# Fitting an antibody to a glutathione S-transferase

How does an antibody grip a surface where oily and charged side chains lie side by side? It has to cover the nonpolar patches while leaving each polar group a partner or access to water. That is the problem at this site of helices and loops on a glutathione S-transferase from Mesorhizobium. All structures and binding effects here are model predictions, and experiments might show something different.

The target sequence is: MPMITVHGRPNSSNVAKVMWTLAELGVEHRRLDVGGPFGGNKDAAYLGMNPNGLIPLLVDGPARIWESNAIVRYLGATYGAGTFWPVDAAARSLSDRWMDWGTIYLYPKVIALMTAKAPEALDKAIADVAAPCAILDGALADSRFLAGDELSIGDIPVAIHLGRLFRLAAGHLPYPNLERYFQELNARPAYRTHCLEALA

The starting antibody Fv, with its heavy and light variable domains, is: VH: QVQLQQSGAEVKKPGSSVKVSCKASGGTSSSYTISWVRQAPGQGLEWMGGITRSSGTANYAQKFQGRVTITADESTSTAYMELSSLRSEDTAVYYCAQELNELGVLEYWGKGTLVTVSS VL: SYVLTQPPSASGTPGQRVAISCSGSNSNFRRLSVHWYQQLPGAAPKLLIYSMKFRASGVPDRFSGSNSGTSASLAISRLQSEDEADYYCAAADLLTDEHVFGGGTKVTVL

A model of the two together, with the target as the first chain:
């Protein structure tokens, strides 16, 4: 039986979203080194499966899925246990919104932190994460995870960035609920493996 | 659980070189940075440099630039630190530590290798 | 490069609280992510606190980290005899990736 195959180097944050999700769901899979120094994502065969030539790409039988958030949603809907992927659409929307929010409003600010090359650029990047971190802290004041008492799809694209946030903006994140959230995630073996250790 | 096995203690003469090894086992990721930290008798901890094993890219503390060479052999999961032109002040315990790169922190430490430089 | 300054010693009796400061020598401290290491006599250092506040796996909650403007602090509450050790703060320079250690603080349990 063909197993799920993830194409992408393990130190890509977008690949890590998929790898973390698979581990949390206990889904059997393999990962192939593709992209960055490994190349292969511009070959004709790869482009036939993902025309953007980007990573990750997930193959599950006949399914060829690209966009890391689409992959997380696919895995949730297909293999989720009802808590990771809430079956009720209204309940799911309360998790799902964080997936888009994380990618649109958080990720670019984390990239600015990672790529700052001068003291002034770094100071600006640190200042710019205050607003999204305040929103996260507020949401976590009454909620263990972003959408309730259990880890769900909305946590994946947000939590993947927390290591970088607390490393690169340490001392400037006076957000106790976000701190508690990160500490709790650090207790999860799958999070440590894919979101902290692999994102070298 | 990550374990770091270091080579044994060495006694060296001034002007010579020493090469200490650090073998990692028990990890789940192929992309680890190994740092080297030394501690002279009765003194504090001093970072010397580090290497990302998968890329072979090394970074050095300015104080040791030109005297230290850090290398890695990914096939054996082993990092090496070589310190040249040894002086008595280089007598120290030399630790390797695995950096958790996403957090910039030295999470797992070897037991240390005593290098004694005596005339 | 950065200099991290710690007191050379601190002491307390069992059950007391001991705090250790770690301060930078210039305005760049605001850009540092401070970690704390414990070194028991004759042993290798062990990670205690990372990124100012987070306990490493297996570290008891009587160890805590905090920061205030230009300094970081390690606190040990309910001090125990096994806490007698050297404690080091450390940081990585975010622009150069160089690591710096403080001079260390010897904690004595009286």
């Amino acid at each position: 039986m063909p197993m799920i195959t993830v194409h992408g180097r393990p130190n890509s944050s977008n690949v890590a979203k998929v790898m973390w999700t698979l581990a949390e769901l206990g889904v059997e899979h393999r990962r192939l080194d593709v992209g960055g120094p490994f190349g292969g994502n511009k070959d004709a065969a790869y482009l036939g499966m993902n025309p953007n030539g980007l990573i990750p790409l997930l193959v599950d039988g006949p399914a060829r899925i690209w966009e890391s958030n689409a992959i997380v949603r696919y895995l949730g809907a297909t293999y989720g246990a009802g808590t990771f992927w809430p079956v009720d659409a209204a309940a799911r929307s309360l998790s799902d919104r964080w997936m888009d929010w994380g990618t649109i409003y958080l990720y670019p600010k984390v990239i600015a932190l990672m790529t700052a090359k001068a003291p002034e650029a770094l100071d600006k990047a640190i200042a710019d994460v205050a607003a999204p971190c305040a929103i996260l802290d507020g949401a976590l004041a009454d909620s263990r995870f972003l959408a309730g008492d259990e880890l769900s799809i909305g946590d994946i694209p947000v939590a993947i960035h927390l290591g970088r946030l607390f490393r690169l903006a340490a001392g400037h994140l006076p957000y106790p609920n976000l701190e508690r959230y990160f500490q709790e995630l650090n207790a999860r073996p799958a999070y440590r493996t894919h979101c902290l250790e692999a994102l070298a | 659980q990550v374990q770091l096995q270091q080579s044994g203690a060495e006694v060296k003469k001034p002007g010579s070189s020493v090469k200490v090894s650090c073998k990692a086992s028990g990890g789940t990721s192929s992309s680890y940075t190994i740092s080297w930290v030394r501690q002279a008798p009765g003194q504090g901890l001093e970072w010397m440099g580090g290497i990302t094993r998968s890329s072979g890219t090394a970074n050095y503390a300015q104080k040791f630039q030109g005297r230290v060479t850090i290398t890695a052999d990914e096939s054996t999961s082993t990092a090496y630190m070589e310190l040249s032109s040894l002086r008595s002040e280089d007598t120290a315990v030399y630790y390797c530590a695995q950096e958790l790169n996403e957090l910039g922190v030295l999470e797992y430490w070897g037991k240390g290798t005593l290098v004694t430089v005596s005339s | 490069s950065y200099v991290l300054t710690q007191p050379p010693s601190a002491s307390g009796t069992p059950g007391q609280r001991v705090a250790i400061s770690c301060s930078g020598s210039n305005s760049n401290f605001r850009r540092l992510s401070v970690h704390w290491y414990q070194q028991l006599p004759g042993a290798a250092p062990k990670l205690l606190i990372y990124s100012m506040k987070f306990r490493a796996s297996g570290v008891p909650d009587r160890f805590s980290g905090s920061n205030s403007g230009t300094s970081a602090s390690l606190a040990i509450s309910r001090l125990q005899s096994e806490d007698e050790a050297d404690y080091y703060c450390a940081a990585a320079d975010l622009l150069t990736d160089e690591h710096v250690f403080g001079g260390g603080t010897k904690v004595t349990v009286l």

Numbering is sequential along each chain and follows no antibody scheme. Each step modifies the best design so far and is compared with it.

## Step 1: heavy S to I at position 54, S to D at 55 and E to A at 102

With these CDR-H2 and CDR-H3 substitutions, the variant is predicted to bind far more strongly. Neither serine has a steady contact, whereas heavy I54 rests against target P10, N11 and F38, and heavy D55 grazes P37.

Heavy A102 gives up the glutamate's salt bridge to target R164, but its backbone now hydrogen-bonds to R167, L196 and L199. A smaller side chain may let the loop settle closer. All three substitutions carry forward.

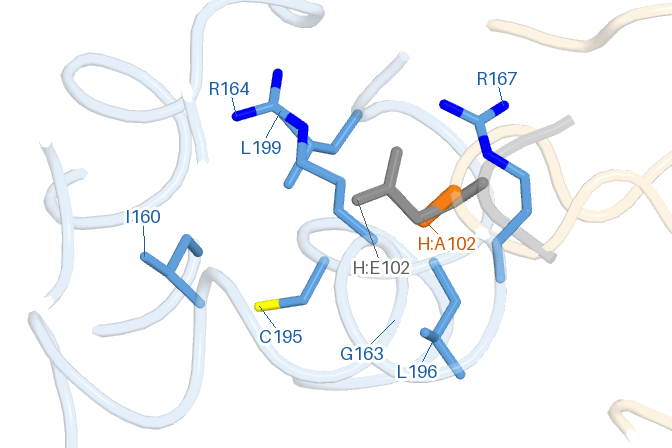
Heavy E to A at position 102, with the old side chain in gray, the new one in orange, and target residues including R164, R167, L196 and L199 in blue. Dashes in these pictures mark polar contacts in a single prediction; only those that persist from model to model count as bonds in the text.

## Step 2: light S to R at position 51

This CDR-L2 variant is expected to lose a great deal of affinity. Light S51 lies against target F166, and with arginine no reliable binding pose emerges. A long, charged side chain may not fit here, so serine stays.

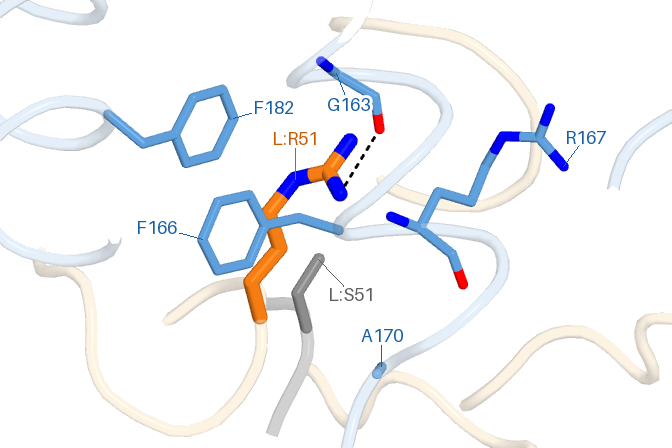
Light S to R at position 51, with target F166, R167 and A170.

## Step 3: light S to I at position 33

Think of this CDR-L1 substitution as a predicted downgrade to binding. Light S33 touches target R167, while isoleucine meets L168 and A169 instead. Some contacts form elsewhere, but light R30 loses its backbone hydrogen bond to target H172. The added bulk may displace the loop, and the substitution is dropped.

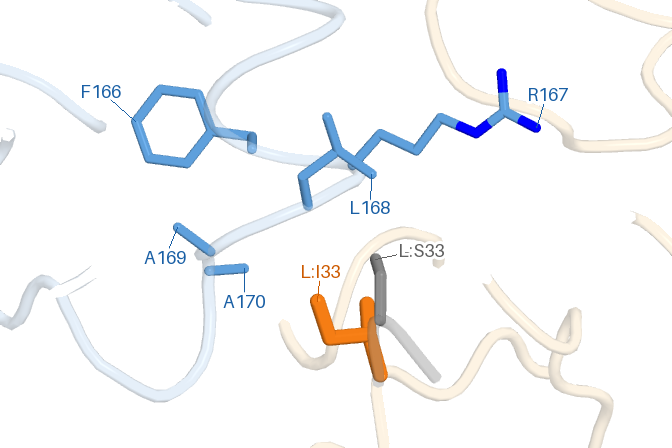
Light S to I at position 33, with target R167, L168 and A169.

## Step 4: heavy N to P at position 101 and A to E at 102; light S to A at 33 and M to N at 52

The model points to much weaker binding for this variant. Heavy E102 regains the salt bridge to target R164 but loses the backbone bonds that alanine makes. Heavy P101, lacking a backbone NH, forfeits bonds to target L196 and E197.

Light A33 still touches target R167, while light N52 only brushes A170 and G171, which methionine covers. The lost backbone pairing is a plausible cause, though no substitution is isolated. None is kept.

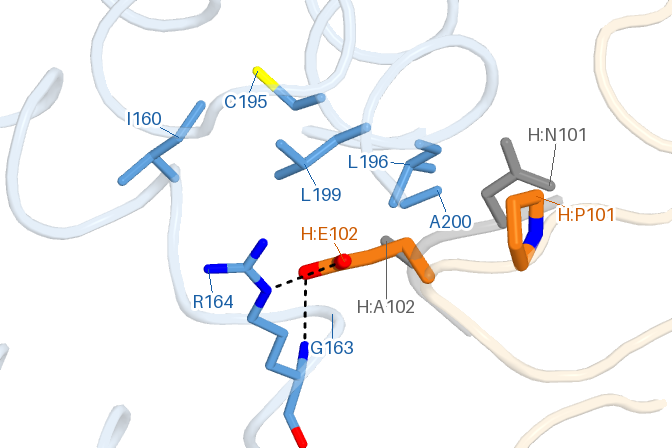
Heavy A to E at position 102 and N to P at 101, with target R164, L196, L199 and A200.

## Step 5: light F to V at position 54

This CDR-L2 variant is predicted to lose affinity. The phenylalanine ring spans target F166, E179, F182 and Q183, whereas valine reaches only F166 and Q183. Neighboring light K53 also loses its salt bridge to target E179. Valine seems too small to cover this patch, so phenylalanine remains.

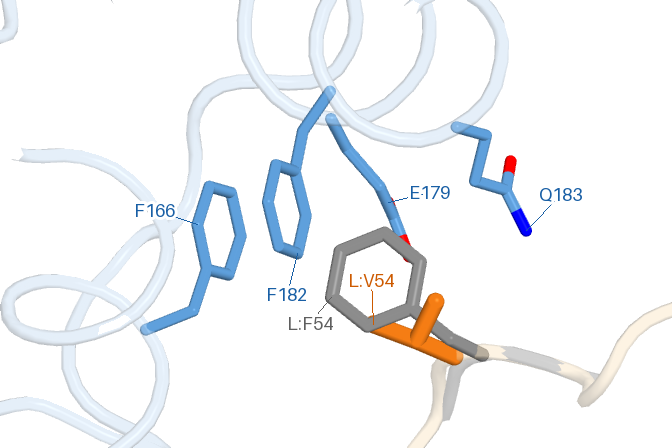
Light F to V at position 54, with target F166, E179, F182 and Q183.

## Step 6: heavy I to S at position 54, D to S at 55 and N to Q at 101

Think of this set as neutral for predicted binding. The restored CDR-H2 serines give up nearly all contact. Heavy Q101 keeps backbone bonds to target R167 and L196, trades a hydrogen bond with E197 for one with A198, and touches A200.

Unless glutamine offsets a loss, this suggests that heavy A102 supplies most of the gain in step 1. The best design so far is unchanged.

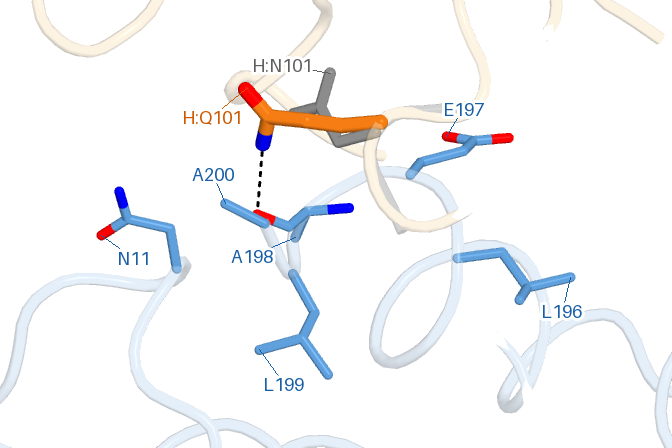
Heavy N to Q at position 101, with target L196, E197, A198 and A200.

## Step 7: light R to Y at position 30

This CDR-L1 variant will presumably bind on par with the best design so far. Tyrosine replaces the salt bridge to target D123 with a hydrogen bond, keeps the backbone bond to H172 and leans against that histidine. The exchange appears even, and arginine stays.

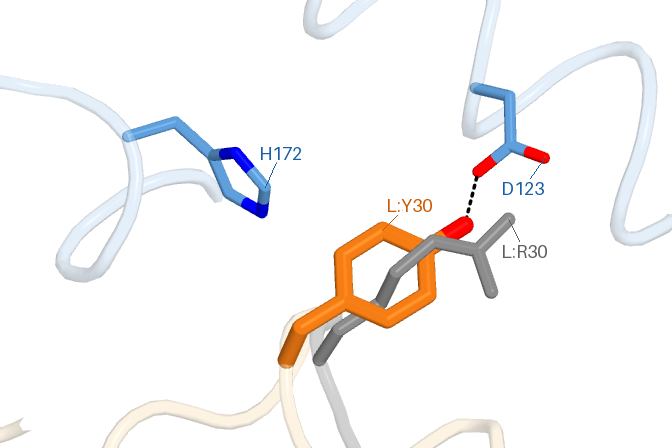
Light R to Y at position 30, with target D123 and H172.

## Step 8: heavy S to N at position 29, Q to Y at 98 and Y to F at 108; light S to T at 51

This variant is expected to keep about the same affinity. Heavy N29 reaches target T193, and heavy Y98 turns a glancing contact with E197 into packing and a hydrogen bond. Heavy F108 remains at the fringe of target R192, and light T51 touches F166 as serine does.

Light R31, meanwhile, loses contact with target P119. The new contacts bring no clear net benefit, and the set is left behind.

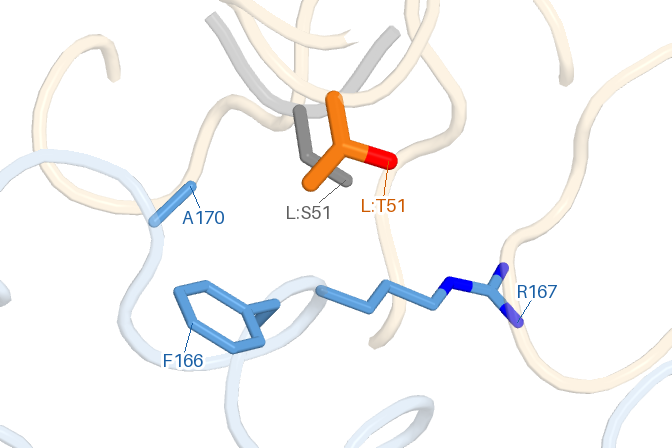
Light S to T at position 51, with target F166, R167 and A170.

## Step 9: heavy S to D at position 29 and L to T at 100; light S to I at 33 and S to T at 51

Think of this combination as a large predicted downgrade. No trustworthy pose is found, so the new contacts are unknown. Light I33 is already unfavorable alone. Heavy S29 and L100 both border target E197, where aspartate could repel and threonine could pack less well, but these remain guesses. All four are discarded.

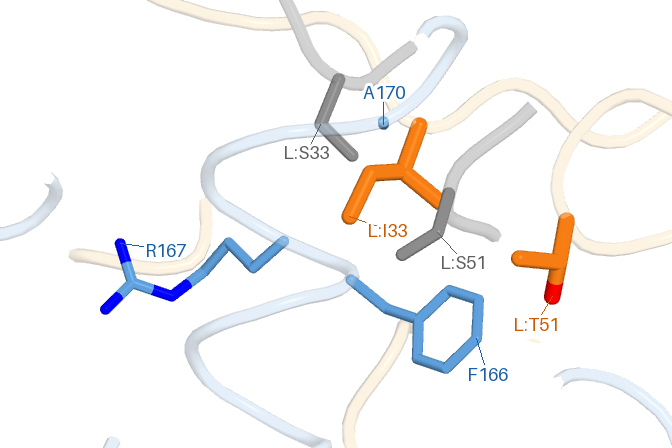
Light S to I at position 33 and S to T at 51, with target F166, R167 and A170.

## Step 10: heavy A to K at position 102

Much weaker binding is predicted for this CDR-H3 variant. Lysine loses alanine's packing and backbone bonds and only skims target R167. Adjacent heavy L103 also leaves target G163 and F182. With glutamate and lysine both faring poorly, size seems to matter more than the sign of the charge. Alanine stays.

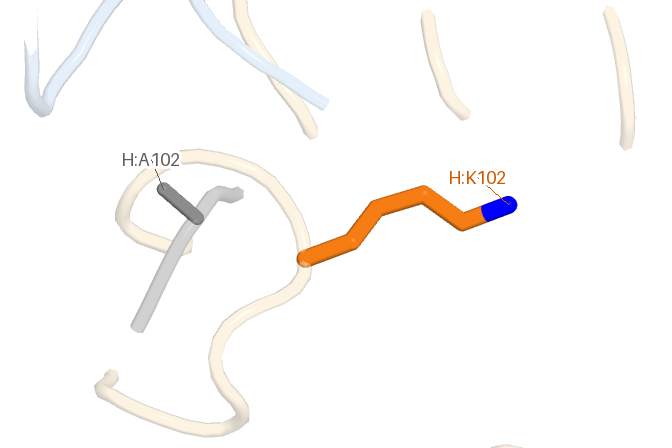
Heavy A to K at position 102, with the old binder laid onto the new pose and no target residue close enough to draw.

## Step 11: heavy I to L at position 54 and N to D at 101; light F to W at 54 and R to G at 55

The computed affinity of this variant falls sharply. Heavy L54 shifts from target P10 and N11 toward P37, light W54 covers the same residues as phenylalanine, and light G55 loses a faint contact with Q183.

Heavy D101, an acid placed near target E197, loses bonds to that residue and L196. Heavy A102 also loses its bond to L196. A loosened CDR-H3 may explain the decline, but the cause is not isolated, and nothing carries forward.

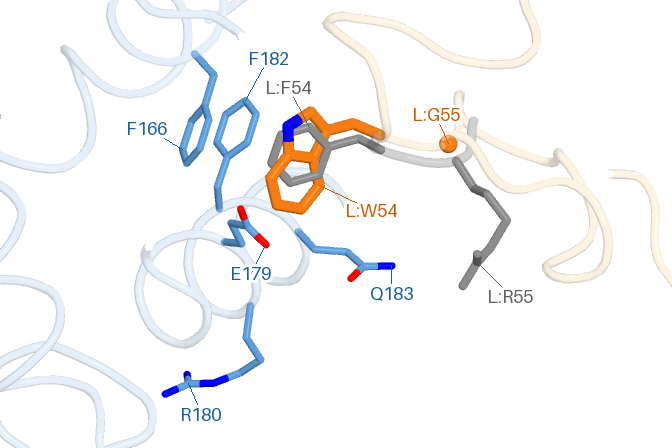
Light F to W at position 54 and R to G at 55, with target F166, E179, F182 and Q183.

## Step 12: heavy N to K at position 101

Think of this CDR-H3 substitution as a predicted upgrade to binding. Lysine preserves the backbone bonds to target R167 and L196, gives up the one to E197 and lies against A200. Elsewhere, heavy Q98 gains a hydrogen bond to target E197, amid other gains and losses.

The contacts do not fully explain the result, since other residues here also reach A200. A positive charge may suit the acidic neighbor, although no salt bridge appears. Lysine joins the best design so far.

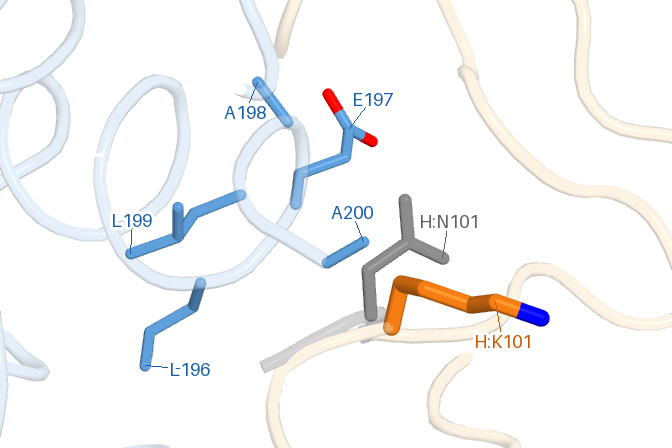
Heavy N to K at position 101, with target L196, E197 and A200.

## Step 13: heavy L to W at position 100; light R to F at 31, S to Y at 33 and F to M at 54

This variant will presumably bind far more weakly. Heavy W100 moves from target E197 to R192 and L196, and light F31 leaves A116 and L122 for H172. Light Y33 spreads over target F166, R167 and A170, while light M54 loses F166.

Heavy K101 and A102 both lose their backbone bonds to target L196, so the bulky newcomers may be prying the loop out of place. The set is rejected.

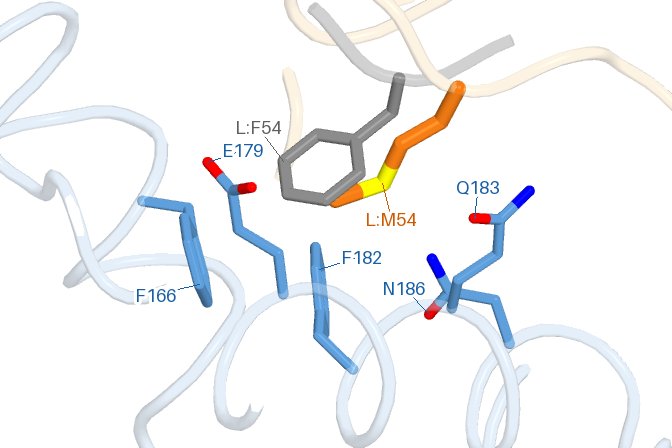
Light F to M at position 54, with target F166, E179, F182 and Q183.

## Step 14: heavy A to T at position 58; light R to Y at 31, A to L at 92 and L to F at 95

This variant is predicted to gain affinity. Light R31 touches target L122 and bonds to the backbone of A116. Tyrosine instead lies along P119, L122, D123 and I126, hydrogen-bonding to D123 and the backbone of P119. A ring with a hydroxyl is a natural match for such a mixed surface.

Heavy T58 makes no steady contact, and light L92 and F95 merely graze target R167 and K117, respectively. Tyrosine is the likeliest contributor, though it is not tested alone. All four carry forward.

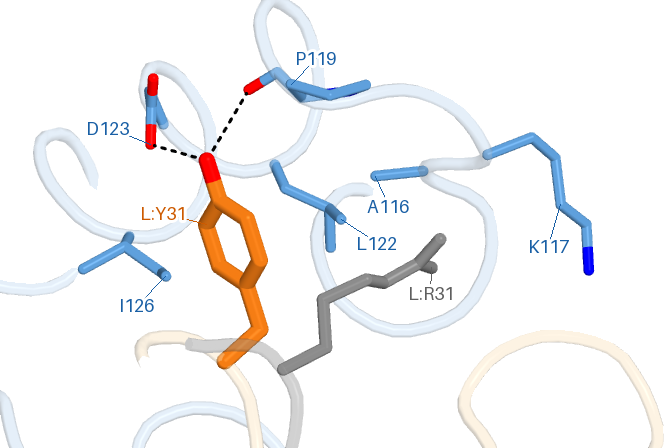
Light R to Y at position 31, with target P119, L122, D123 and I126.

## Step 15: light S to A at position 33

Think of this CDR-L1 substitution as neutral for predicted binding. Alanine touches target R167 just as serine does, suggesting that small size counts for more than the hydroxyl. Serine is retained.

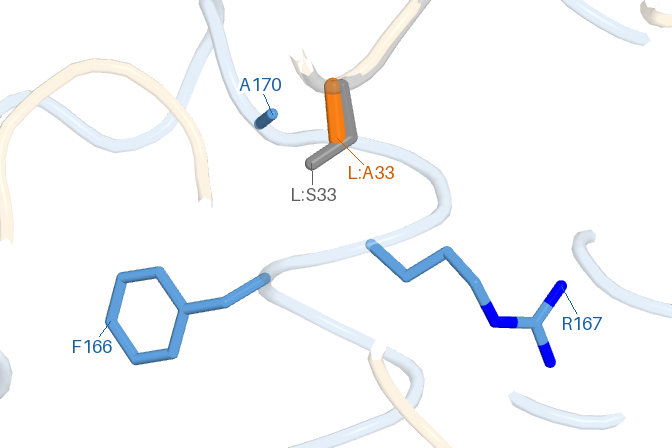
Light S to A at position 33, with target F166, R167 and A170.

## Step 16: heavy S to P at position 31 and Y to R at 108; light S to G at 51

This variant is expected to bind on par with the best design so far. Heavy P31 skims target E197 as serine does, while heavy R108 and light G51 give up marginal contacts with R192 and F166. Little seems to be at stake in these contacts, and the set is not adopted.

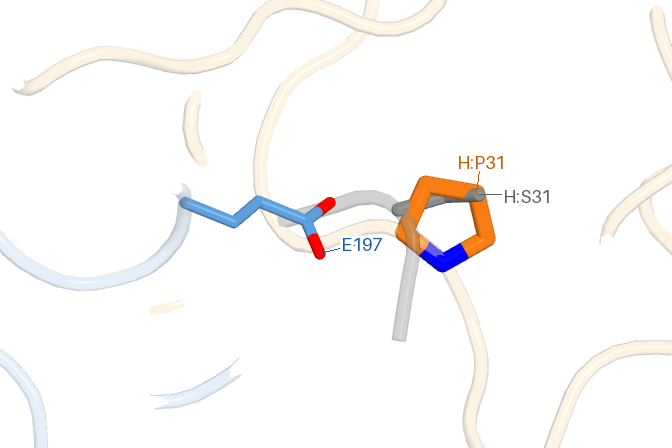
Heavy S to P at position 31, with target E197.

## Step 17: heavy G to S at position 104; light S to F at 33 and Y to F at 50

A large loss of affinity is predicted for this variant. Heavy S104, like glycine, scarcely meets target R167. Light F50, in the framework, touches target F182 but lacks the hydroxyl that bonds to N186.

Light F33 presses against target F166 through A169, plus G171 and H172. Given isoleucine's result here, that broad contact may signal crowding, though the lost hydrogen bond could also matter. None of the three is kept.

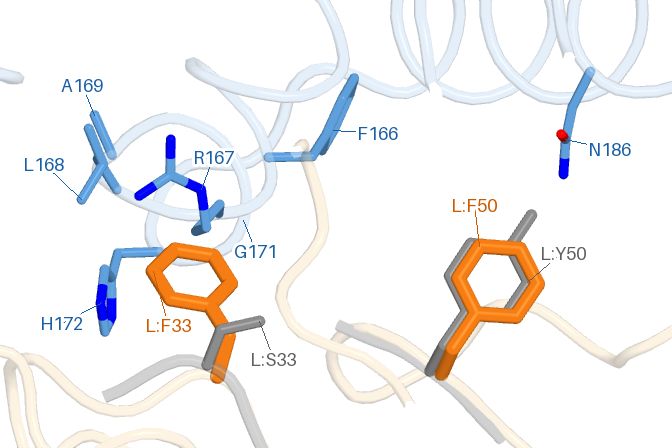
Light S to F at position 33 and Y to F at 50, with target F166, R167, H172 and N186.

## The resulting design

The best design overall comes from step 14. It carries heavy I54, D55, T58, K101 and A102, together with light Y31, L92 and F95. It is predicted to bind far better than the starting antibody, with a confidently modelled interface.

Its sequence is: VH: QVQLQQSGAEVKKPGSSVKVSCKASGGTSSSYTISWVRQAPGQGLEWMGGITRIDGTTNYAQKFQGRVTITADESTSTAYMELSSLRSEDTAVYYCAQELKALGVLEYWGKGTLVTVSS VL: SYVLTQPPSASGTPGQRVAISCSGSNSNFRYLSVHWYQQLPGAAPKLLIYSMKFRASGVPDRFSGSNSGTSASLAISRLQSEDEADYYCAALDLFTDEHVFGGGTKVTVL

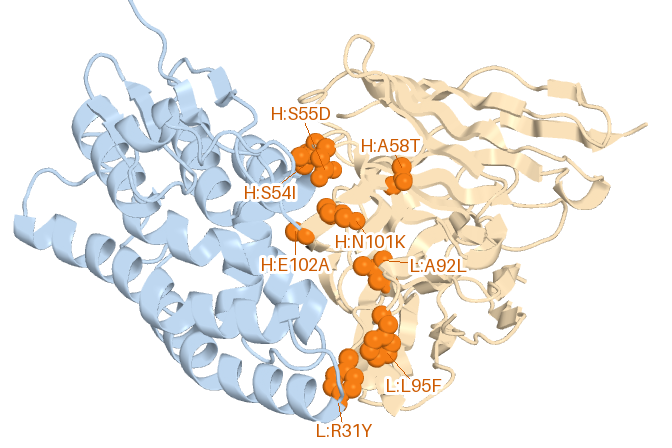
The whole final complex, with the target in pale blue, the binder in pale orange and side chains that differ from the start as orange spheres.

## What this target wants from a binder

The predictions favor a CDR-H3 whose backbone pairs with target L196 and L199. That goes with a small alanine at heavy 102, lysine at heavy 101, and leucines at heavy 100 and 103 covering the nearby surface.

On the light chain, they favor phenylalanine at 54 across target F166 and F182, small residues at 33 and 51, and probably tyrosine at 31 along the helix bearing D123. The favored design also retains polar links from heavy E107 to target R192, light K53 to E179 and light Y50 to N186.

The predictions argue against long, charged side chains at heavy 102 or light 51, added bulk at light 33, and shrinking the ring at light 54 to valine. Here, an extra contact or salt bridge appears to be a poor trade whenever it costs the close fit of the backbone.